The target is a glycine N-acyltransferase-like protein from Haliotis.

Target sequence: MFLIPLRPIPEGFKMTGLKPEQAAVVNSLWKYNDDKHSEIYIQDIIGKLPSCCLYDADGAMVGFALNYHYGAVGMLHVLAEHRGKGYAKVIMSHLASLCLQQCDEVFVLPDEENVASIKLHEDIGFKQVPDSKRVALVVE

Starting binder sequence: MTLKQLKKLIFKRLYDFKKKEVDKYVKEKGDTSIVKKFDKLMKDIEKEIDALPVLKEKDIPALSKKVFQLVDDAEN

A model of the two together, with the target as the first chain:
């Protein structure tokens, strides 16, 4: 059994699952939102599947990610004022670890031109699918 | 894992997710008409996933939302 190397939660910060009432803010930050329908879709994800939300020492949201119904982890967002500090890796390593407790595989589908996202996931242990720039991690 | 295997995994996750909800709906409501709609939807979804030359995050959420809406549509 191989564990995802967890990136430590910064001192004073907290990580929890998203709550259903946070679906509205998550939807507002989601690249593919399309109205109330996507908010209800996100609320269902939050209520049924693993998610991670990172909070700073003051309790303010730093960023989040979730596990889609179709198995991918994603919807990864770090608020602009918190970027460049490694928080995305903290969030994603913890979410991937949670998902591996329930599934044999965890995968992410970054766009091939998003080099930063691809490198981020490789740095925490995801490996690209051989015939594409997609990343899939297979661990038990 | 190959691209083909990942497509099958995505389909399986969507299928298993919605199958559980369809089964629960049938058990609770006694209404089996949704089973035909489920079967047709999932055949269409599998075909669409198989046809994708690559997997882009943009394309899968649209398919996933379509699957999600099935039970919601039945409940009005």
């Amino acid at each position: 059994m191989f564990l995802i190397p967890l990136r430590p939660i910064p001192e004073g910060f907290k990580m929890t699952g998203l709550k259903p009432e946070q679906a509205a803010v998550v939807n507002s930050l989601w690249k593919y939102n399309d109205d109330k329908h996507s908010e209800i879709y996100i609320q269902d994800i939050i209520g049924k599947l693993p998610s991670c939300c990172l909070y700073d020492a003051d309790g303010a949201m730093v960023g989040f990610a979730l596990n889609y119904h179709y198995g991918a982890v994603g919807m990864l967002h770090v608020l602009a004022e918190h970027r460049g500090k490694g928080y995305a890796k903290v969030i994603m390593s913890h979410l991937a670890s949670l998902c591996l407790q329930q599934c044999d595989e965890v995968f992410v589908l970054p766009d091939e031109e998003n080099v930063a996202s691809i490198k981020l996931h490789e740095d925490i242990g995801f490996k690209q699918v051989p015939d594409s720039k997609r990343v899939a991690l297979v661990v038990e | 894992m190959t691209l083909k295997q990942l497509k099958k995994l995505i389909f399986k996750r969507l299928y298993d997710f919605k199958k559980k909800e369809v089964d629960k709906y049938v058990k609770e409501k006694g209404d089996t008409s949704i089973v035909k709609k489920f079967d047709k939807l999932m055949k269409d979804i599998e075909k669409e996933i198989d046809a994708l030359p690559v997997l882009k995050e943009k394309d899968i959420p649209a398919l996933s939302k379509k699957v999600f809406q099935l039970v919601d549509d039945a409940e009005n």

All structures and binding effects described here are computational predictions, with no experimental measurement behind them.

The first trial makes Phe17Val/Glu21Ala in helix 1 of the binder. Phe17 rests against the target's His69, while Glu21 forms a salt bridge with Lys48 and lies near the like-charged Asp44. Predicted affinity worsens relative to the reference, the best design so far, which here is the starting binder. Valine only grazes His69, and alanine makes no lasting contact. Removing the repulsion from Asp44 apparently does not repay the lost packing and salt bridge.

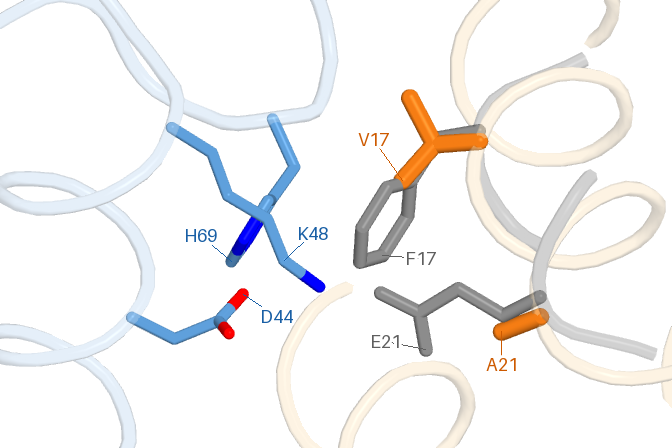
Phe17Val/Glu21Ala near the target's Asp44, Lys48 and His69, with old side chains in gray, new ones in orange and target residues in blue. Throughout, dashed lines are the polar contacts of just the one model drawn; the text counts only contacts that most of the models share.

Leu6Ala shortens a helix 1 side chain that lies against the target's Phe107. The computed outcome is a loss. Alanine has no steady contact with the target, probably because a methyl group cannot reach the aromatic ring that leucine covers.

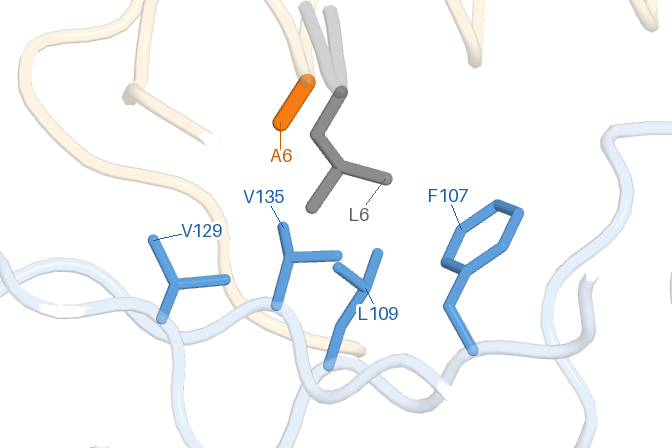
Leu6Ala with the target's Phe107, Leu109, Val129 and Val135.

Leu3Glu/Leu6Phe/Leu9Ala alters the start of helix 1. Leu3 touches the target's Asp131 and makes a backbone hydrogen bond with it, Leu6 meets Phe107, and Leu9 meets both Phe107 and Glu105. Predicted binding is far worse than that of the reference. The binder has no reliable placement on the target, so new contacts cannot be read. Disturbing two leucines around Phe107 at once is a plausible cause, but no single change can be blamed.

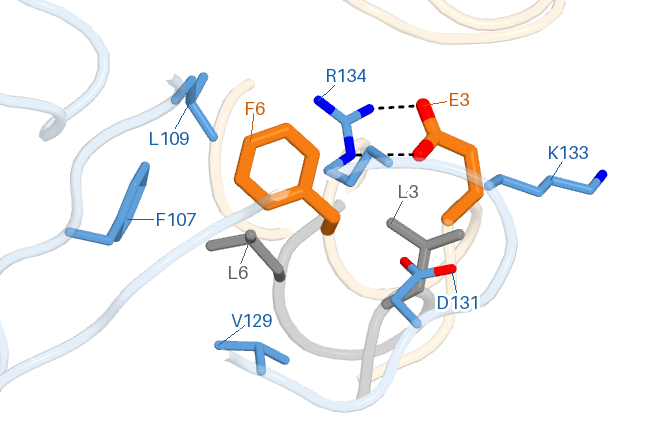
Leu6Phe and Leu3Glu with the target's Phe107, Leu109, Val129, Asp131, Lys133 and Arg134.

Phe17Leu/Lys65Glu pairs a smaller side chain opposite the target's His69 with a charge reversal in helix 3. Lys65 lies along the target's Trp30, Ser38 and Tyr41, hydrogen bonds to the backbone of Tyr32 and forms a salt bridge with Asp34. With these changes, modelled affinity falls. Leu17 still reaches His69, whereas Glu65 keeps only the Tyr41 contact and brings a negative charge close to Asp34. Turning attraction into repulsion is the likelier cause.

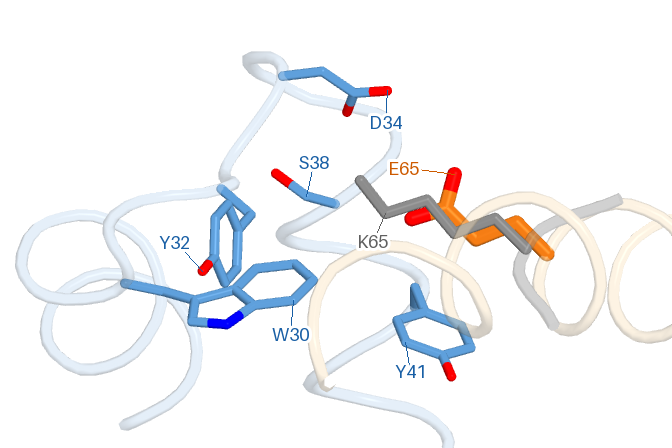
Lys65Glu with the target's Trp30, Tyr32, Asp34, Ser38 and Tyr41.

Leu6Val puts a β-branched residue in place of the leucine beside the target's Phe107. It leaves the binder's predicted hold looser. Valine touches the target's Val129 instead, and the binder's Ser64 loses its hydrogen bond to Tyr41. Taken with the alanine result, this suggests that position 6 needs leucine's reach as well as its hydrophobicity.

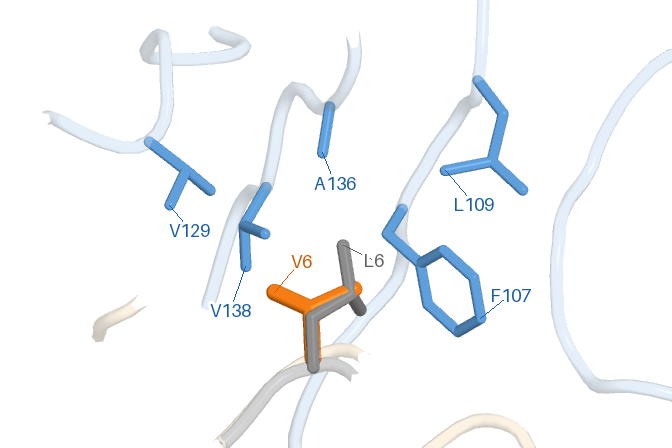
Leu6Val with the target's Phe107, Leu109, Val129, Ala136 and Val138.

Ile60Leu/Gln69Leu changes two residues of helix 3, where Ile60 sits against the target's Tyr70 and Gln69 just brushes His37. In the model, the pair appears to enhance binding, and this design becomes the reference. Leu60 keeps Tyr70 and also reaches Leu109, while Leu69 settles against His37. The binder's Lys65 adds a salt bridge to Asp35 as well. Both leucines probably bury more nonpolar surface, though their contributions cannot be separated.

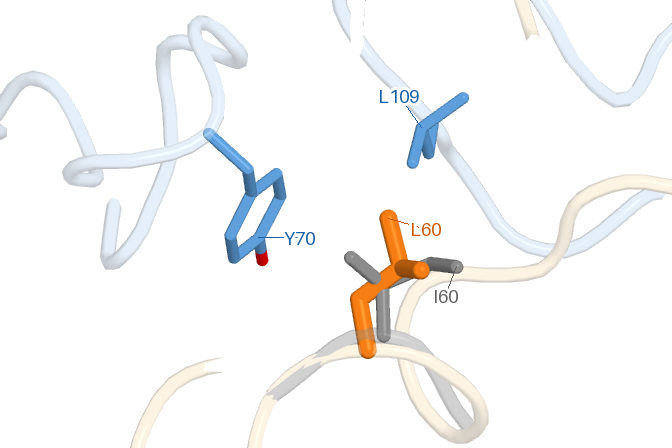
Ile60Leu with the target's Tyr70 and Leu109.

Lys4Glu reverses the charge of a helix 1 residue that has no lasting contact with the target. Predicted affinity is maintained. Glutamate also stays clear of the target, which probably explains why the charge matters so little. The reference keeps Lys4.

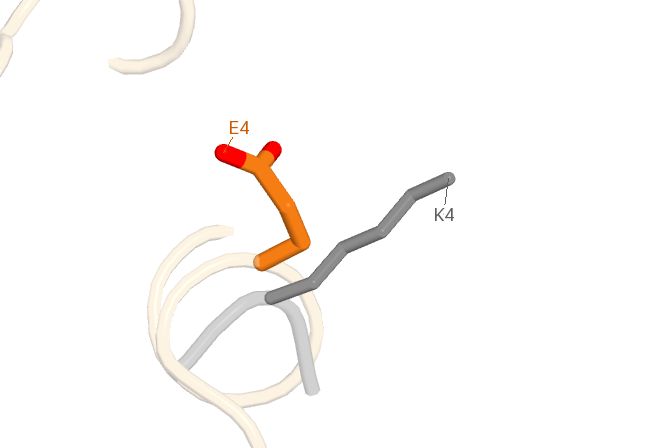
Lys4Glu, with no target residue near enough to be drawn.

The next trial is Lys20Arg/Pro61Ile/Val67Ala. Lys20 in helix 1 and Val67 in helix 3 lie off the interface, while Pro61 in helix 3 touches the target's Trp30 and Tyr32. The computed outcome is a gain, and all three changes are carried forward. Ile61 extends across the target's Trp30, Tyr32, Tyr41, Tyr68 and Tyr70, whereas Arg20 and Ala67 remain out of contact. Filling this aromatic cluster is the likeliest explanation, and isoleucine also restores a backbone NH that proline lacks, though the change is not tested alone.

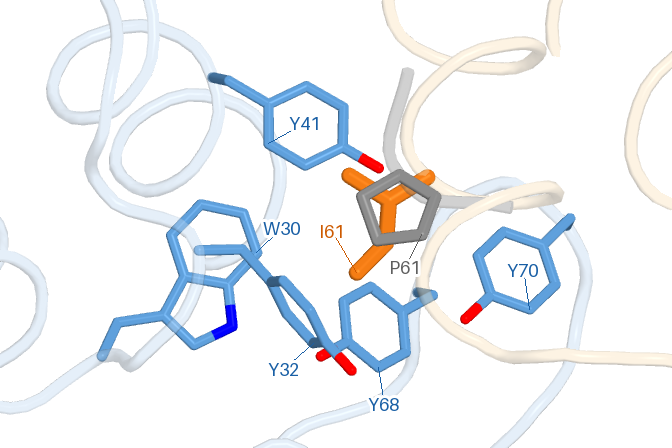
Pro61Ile among the target's Trp30, Tyr32, Tyr41, Tyr68 and Tyr70.

Asp72Tyr replaces a residue near the end of helix 3 that makes no steady contact with the target. Predicted binding is better than that of the reference, and Tyr72 is kept. Its ring lies against the target's Ile40. Because this is a single change, the gain belongs to position 72, most likely because the larger side chain covers hydrophobic surface that aspartate leaves unused.

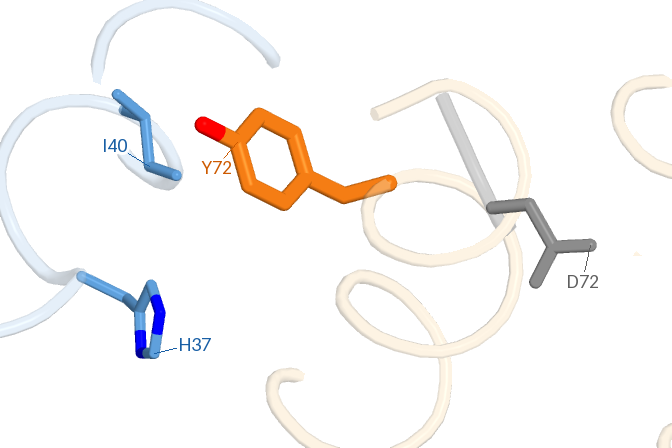
Asp72Tyr with the target's His37 and Ile40, the old binder laid onto the new pose.

Glu57Met/Ser64Phe/Phe68Val runs along helix 3. Glu57 touches the target's Tyr32 and Tyr68 and hydrogen bonds to the latter, Ser64 hydrogen bonds to Tyr41, and Phe68 contacts Ile40, Tyr41, Asp44 and His69. With these changes introduced, modelled affinity falls. Met57 still touches both tyrosines and Phe64 meets His69 and Tyr70, but both hydrogen bonds are gone, and Val68 no longer reaches Ile40. The added nonpolar contact seems a poor exchange for these losses.

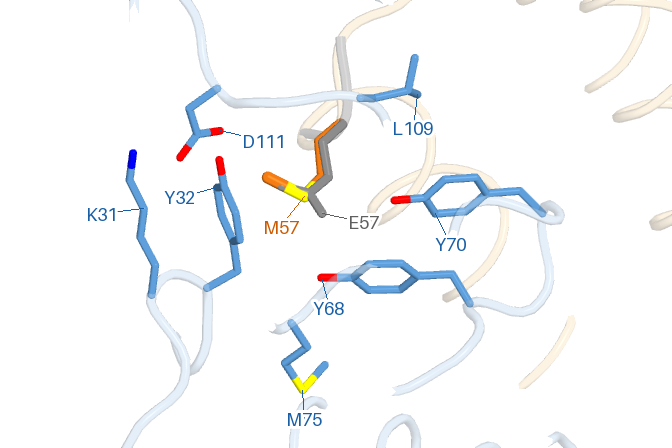
Glu57Met with the target's Lys31, Tyr32, Tyr68, Tyr70, Met75, Leu109 and Asp111.

Lys12Arg/Ile61Asn changes a noncontacting lysine in helix 1 and the isoleucine now lying among the target's Trp30, Tyr32, Tyr68 and Tyr70. The pair leaves the predicted hold about as it was, and the reference stands. Arg12 makes no lasting contact. Asn61 loses Tyr32 but stays within the cluster and hydrogen bonds to Tyr41 and Tyr70. Tyrosines offer hydroxyls as well as rings, so polar bonds may make up for lost hydrophobic packing here.

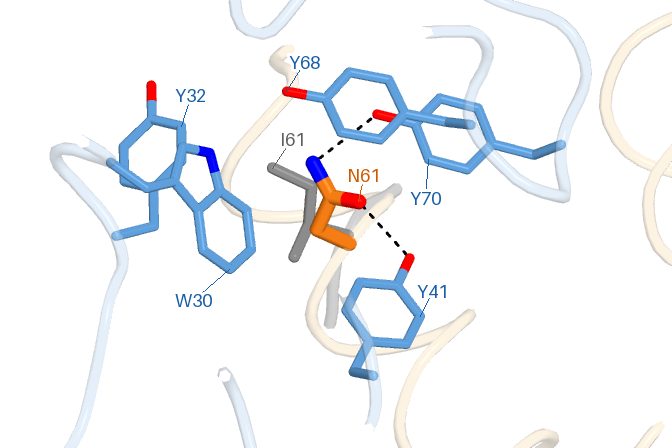
Ile61Asn among the target's Trp30, Tyr32, Tyr41, Tyr68 and Tyr70.

Glu57Met/Ser64Tyr replaces the helix 3 residues that hydrogen bond to the target's Tyr68 and Tyr41, respectively. In the model, this appears to impair binding severely. Met57 spreads over Tyr32, Tyr68, Tyr70 and Leu109, and Tyr64 meets His69 and Tyr70, but neither keeps its hydrogen bond. On helix 1, the binder's Arg13 loses its salt bridge and backbone hydrogen bond to the target's Glu105. A large ring at position 64 may shift the binder enough to disturb these distant contacts.

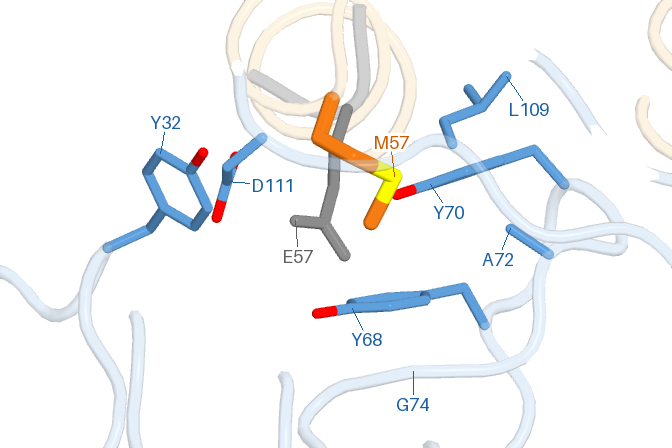
Glu57Met with the target's Tyr32, Tyr68, Tyr70, Ala72, Gly74, Leu109 and Asp111.

Leu14Val shortens a helix 1 residue that touches the target's His69 and Tyr70. Predicted affinity is essentially maintained, and the reference keeps leucine. Valine retains only Tyr70, against which the binder's Arg13 and Ser64 now also rest while Ile10 moves off. This reshuffling may offset the smaller side chain.

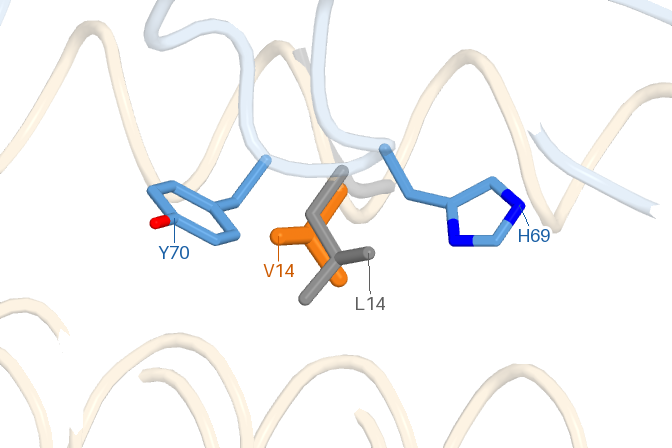
Leu14Val with the target's His69 and Tyr70.

Leu3Glu/Leu60Gln/Asp73Asn involves both helices. Leu3 now only skims the target's loop from Val129 to Ser132, Leu60 lies against Tyr70 and Leu109, and Asp73 has no steady partner. The computed outcome is a loss. Glu3 touches Lys133 and Arg134 and hydrogen bonds to the latter's backbone, while Asn73 stays free. Gln60 keeps leucine's neighbors and hydrogen bonds to Tyr70 and the Leu109 backbone, but the binder's Glu57 parts from Tyr68. The new bonds may not repay that loss and the cost of stripping water from polar groups.

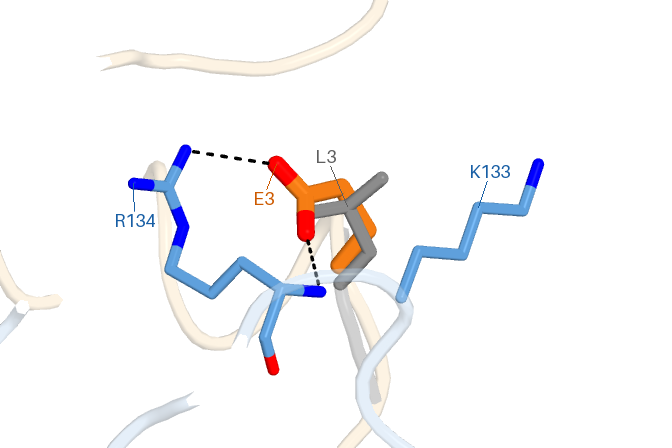
Leu3Glu with the target's Lys133 and Arg134, the old binder laid onto the new pose.

Glu57Val/Phe68Leu changes the glutamate bonded to the target's Tyr68 and the ring that spans Ile40, Tyr41, Asp44 and His69. Predicted binding is worse than that of the reference. Val57 touches Tyr32 and Leu109 but leaves Tyr68, and Leu68 falls short of His69. Either could be responsible, although position 64 is unchanged here and so its replacement is not needed for a loss.

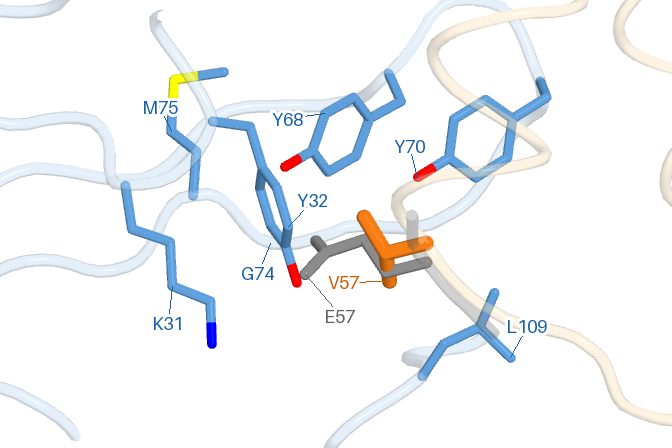
Glu57Val with the target's Lys31, Tyr32, Tyr68, Tyr70, Gly74, Met75 and Leu109.

Leu6Glu/Glu57Leu/Ser64Ala replaces the binder's partners for the target's Phe107, Tyr68 and Tyr41, in that order. With these changes, modelled affinity falls sharply. Glu6 leaves Phe107 for a salt bridge with Arg134 and a hydrogen bond to Ser132. Leu57 touches only Tyr32, and Ala64 rests on Tyr41 and Tyr70 with no hydroxyl to offer. The binder's Leu9 also loses Phe107, and Arg13 its salt bridge to Glu105. The new ion pair seems unable to compensate for disruption along both helices.

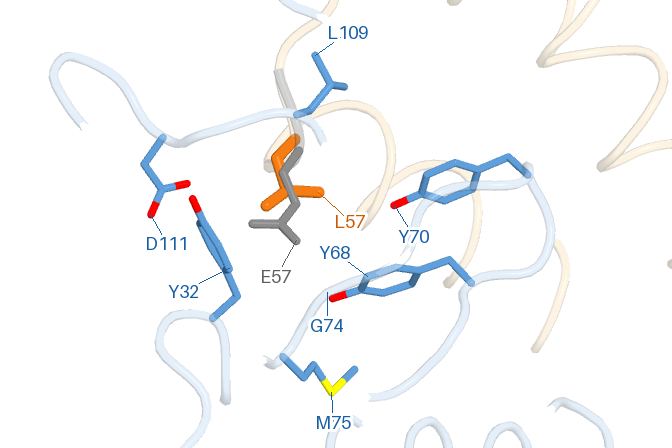
Glu57Leu with the target's Tyr32, Tyr68, Tyr70, Gly74, Met75, Leu109 and Asp111.

Phe68Leu/Leu69Gln shrinks the helix 3 residue facing the target's Ile40, Tyr41, Asp44 and His69, and restores the original glutamine in place of the leucine against His37. The pair leaves the predicted hold looser. Leu68 keeps only Tyr41 and His69, and Gln69 has no lasting contact. Reduced packing on the target's surface around His37 and Ile40 is the probable reason.

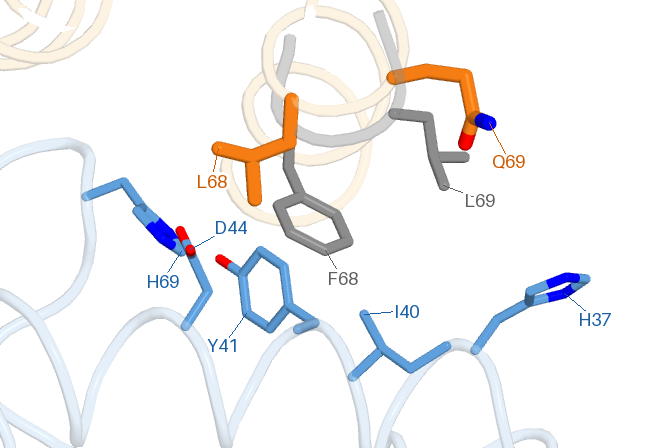
Phe68Leu/Leu69Gln with the target's His37, Ile40, Tyr41, Asp44 and His69.

Leu3Glu/Leu60Gln replaces the leucine skimming the target's Val129 to Ser132 loop and the one against Tyr70 and Leu109, this time leaving the binder's Asp73 alone. In the model, it appears to impair binding. Glu3 hydrogen bonds to the Lys133 backbone, Gln60 again bonds to Tyr70 and the Leu109 backbone, and the binder's Glu57 again loses Tyr68. The earlier loss therefore does not require Asp73Asn. Gln60 may be displacing its neighbor Glu57, but it is never separated from Glu3.

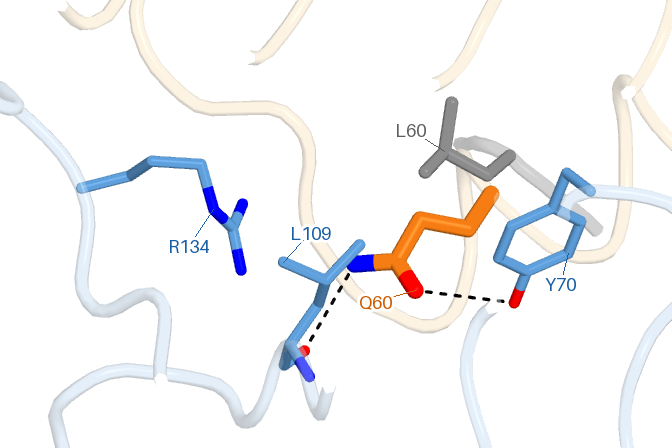
Leu60Gln with the target's Tyr70, Leu109 and Arg134.

The best design overall carries Lys20Arg/Ile60Leu/Pro61Ile/Val67Ala/Gln69Leu/Asp72Tyr. It is predicted to bind far better than the starting binder, with a confidently modelled interface.

Final binder sequence: MTLKQLKKLIFKRLYDFKKREVDKYVKEKGDTSIVKKFDKLMKDIEKEIDALPVLKEKDLIALSKKAFLLVYDAEN

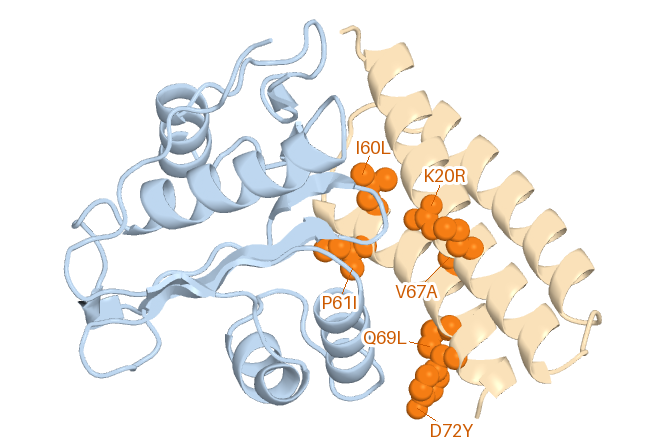
The whole final complex, with the target in pale blue, the binder in pale orange and side chains that differ from the start as orange spheres.

Against this target, the predictions favor two helices that cover its aromatic and aliphatic surface while keeping particular polar contacts. On the binder's helix 1, Leu6, Leu9 and Ile10 gather around the target's Phe107, and position 6 does best with leucine. Arg13 pairs with the target's Glu105, Phe17 covers His69, and Glu21 pairs with Lys48. Position 14 tolerates valine, and the noncontacting position 4 accepts either charge.

On helix 3, the predictions favor leucine at 60 against the target's Tyr70 and Leu109, and isoleucine at 61 in the aromatic cluster, where asparagine does about as well. They also favor phenylalanine at 68, leucine at 69 against His37 and tyrosine at 72 against Ile40. The favored polar residues are Glu57 for the target's Tyr68, a small Ser64 for Tyr41, and a positive Lys65 for Asp34.

The changes to avoid are shorter side chains at binder position 6, a negative charge at 65, smaller residues at 68, and replacements at 57 and 64 that give up hydrogen bonds for packing. Only the first of these rests on single changes, and the others are inferred from combinations.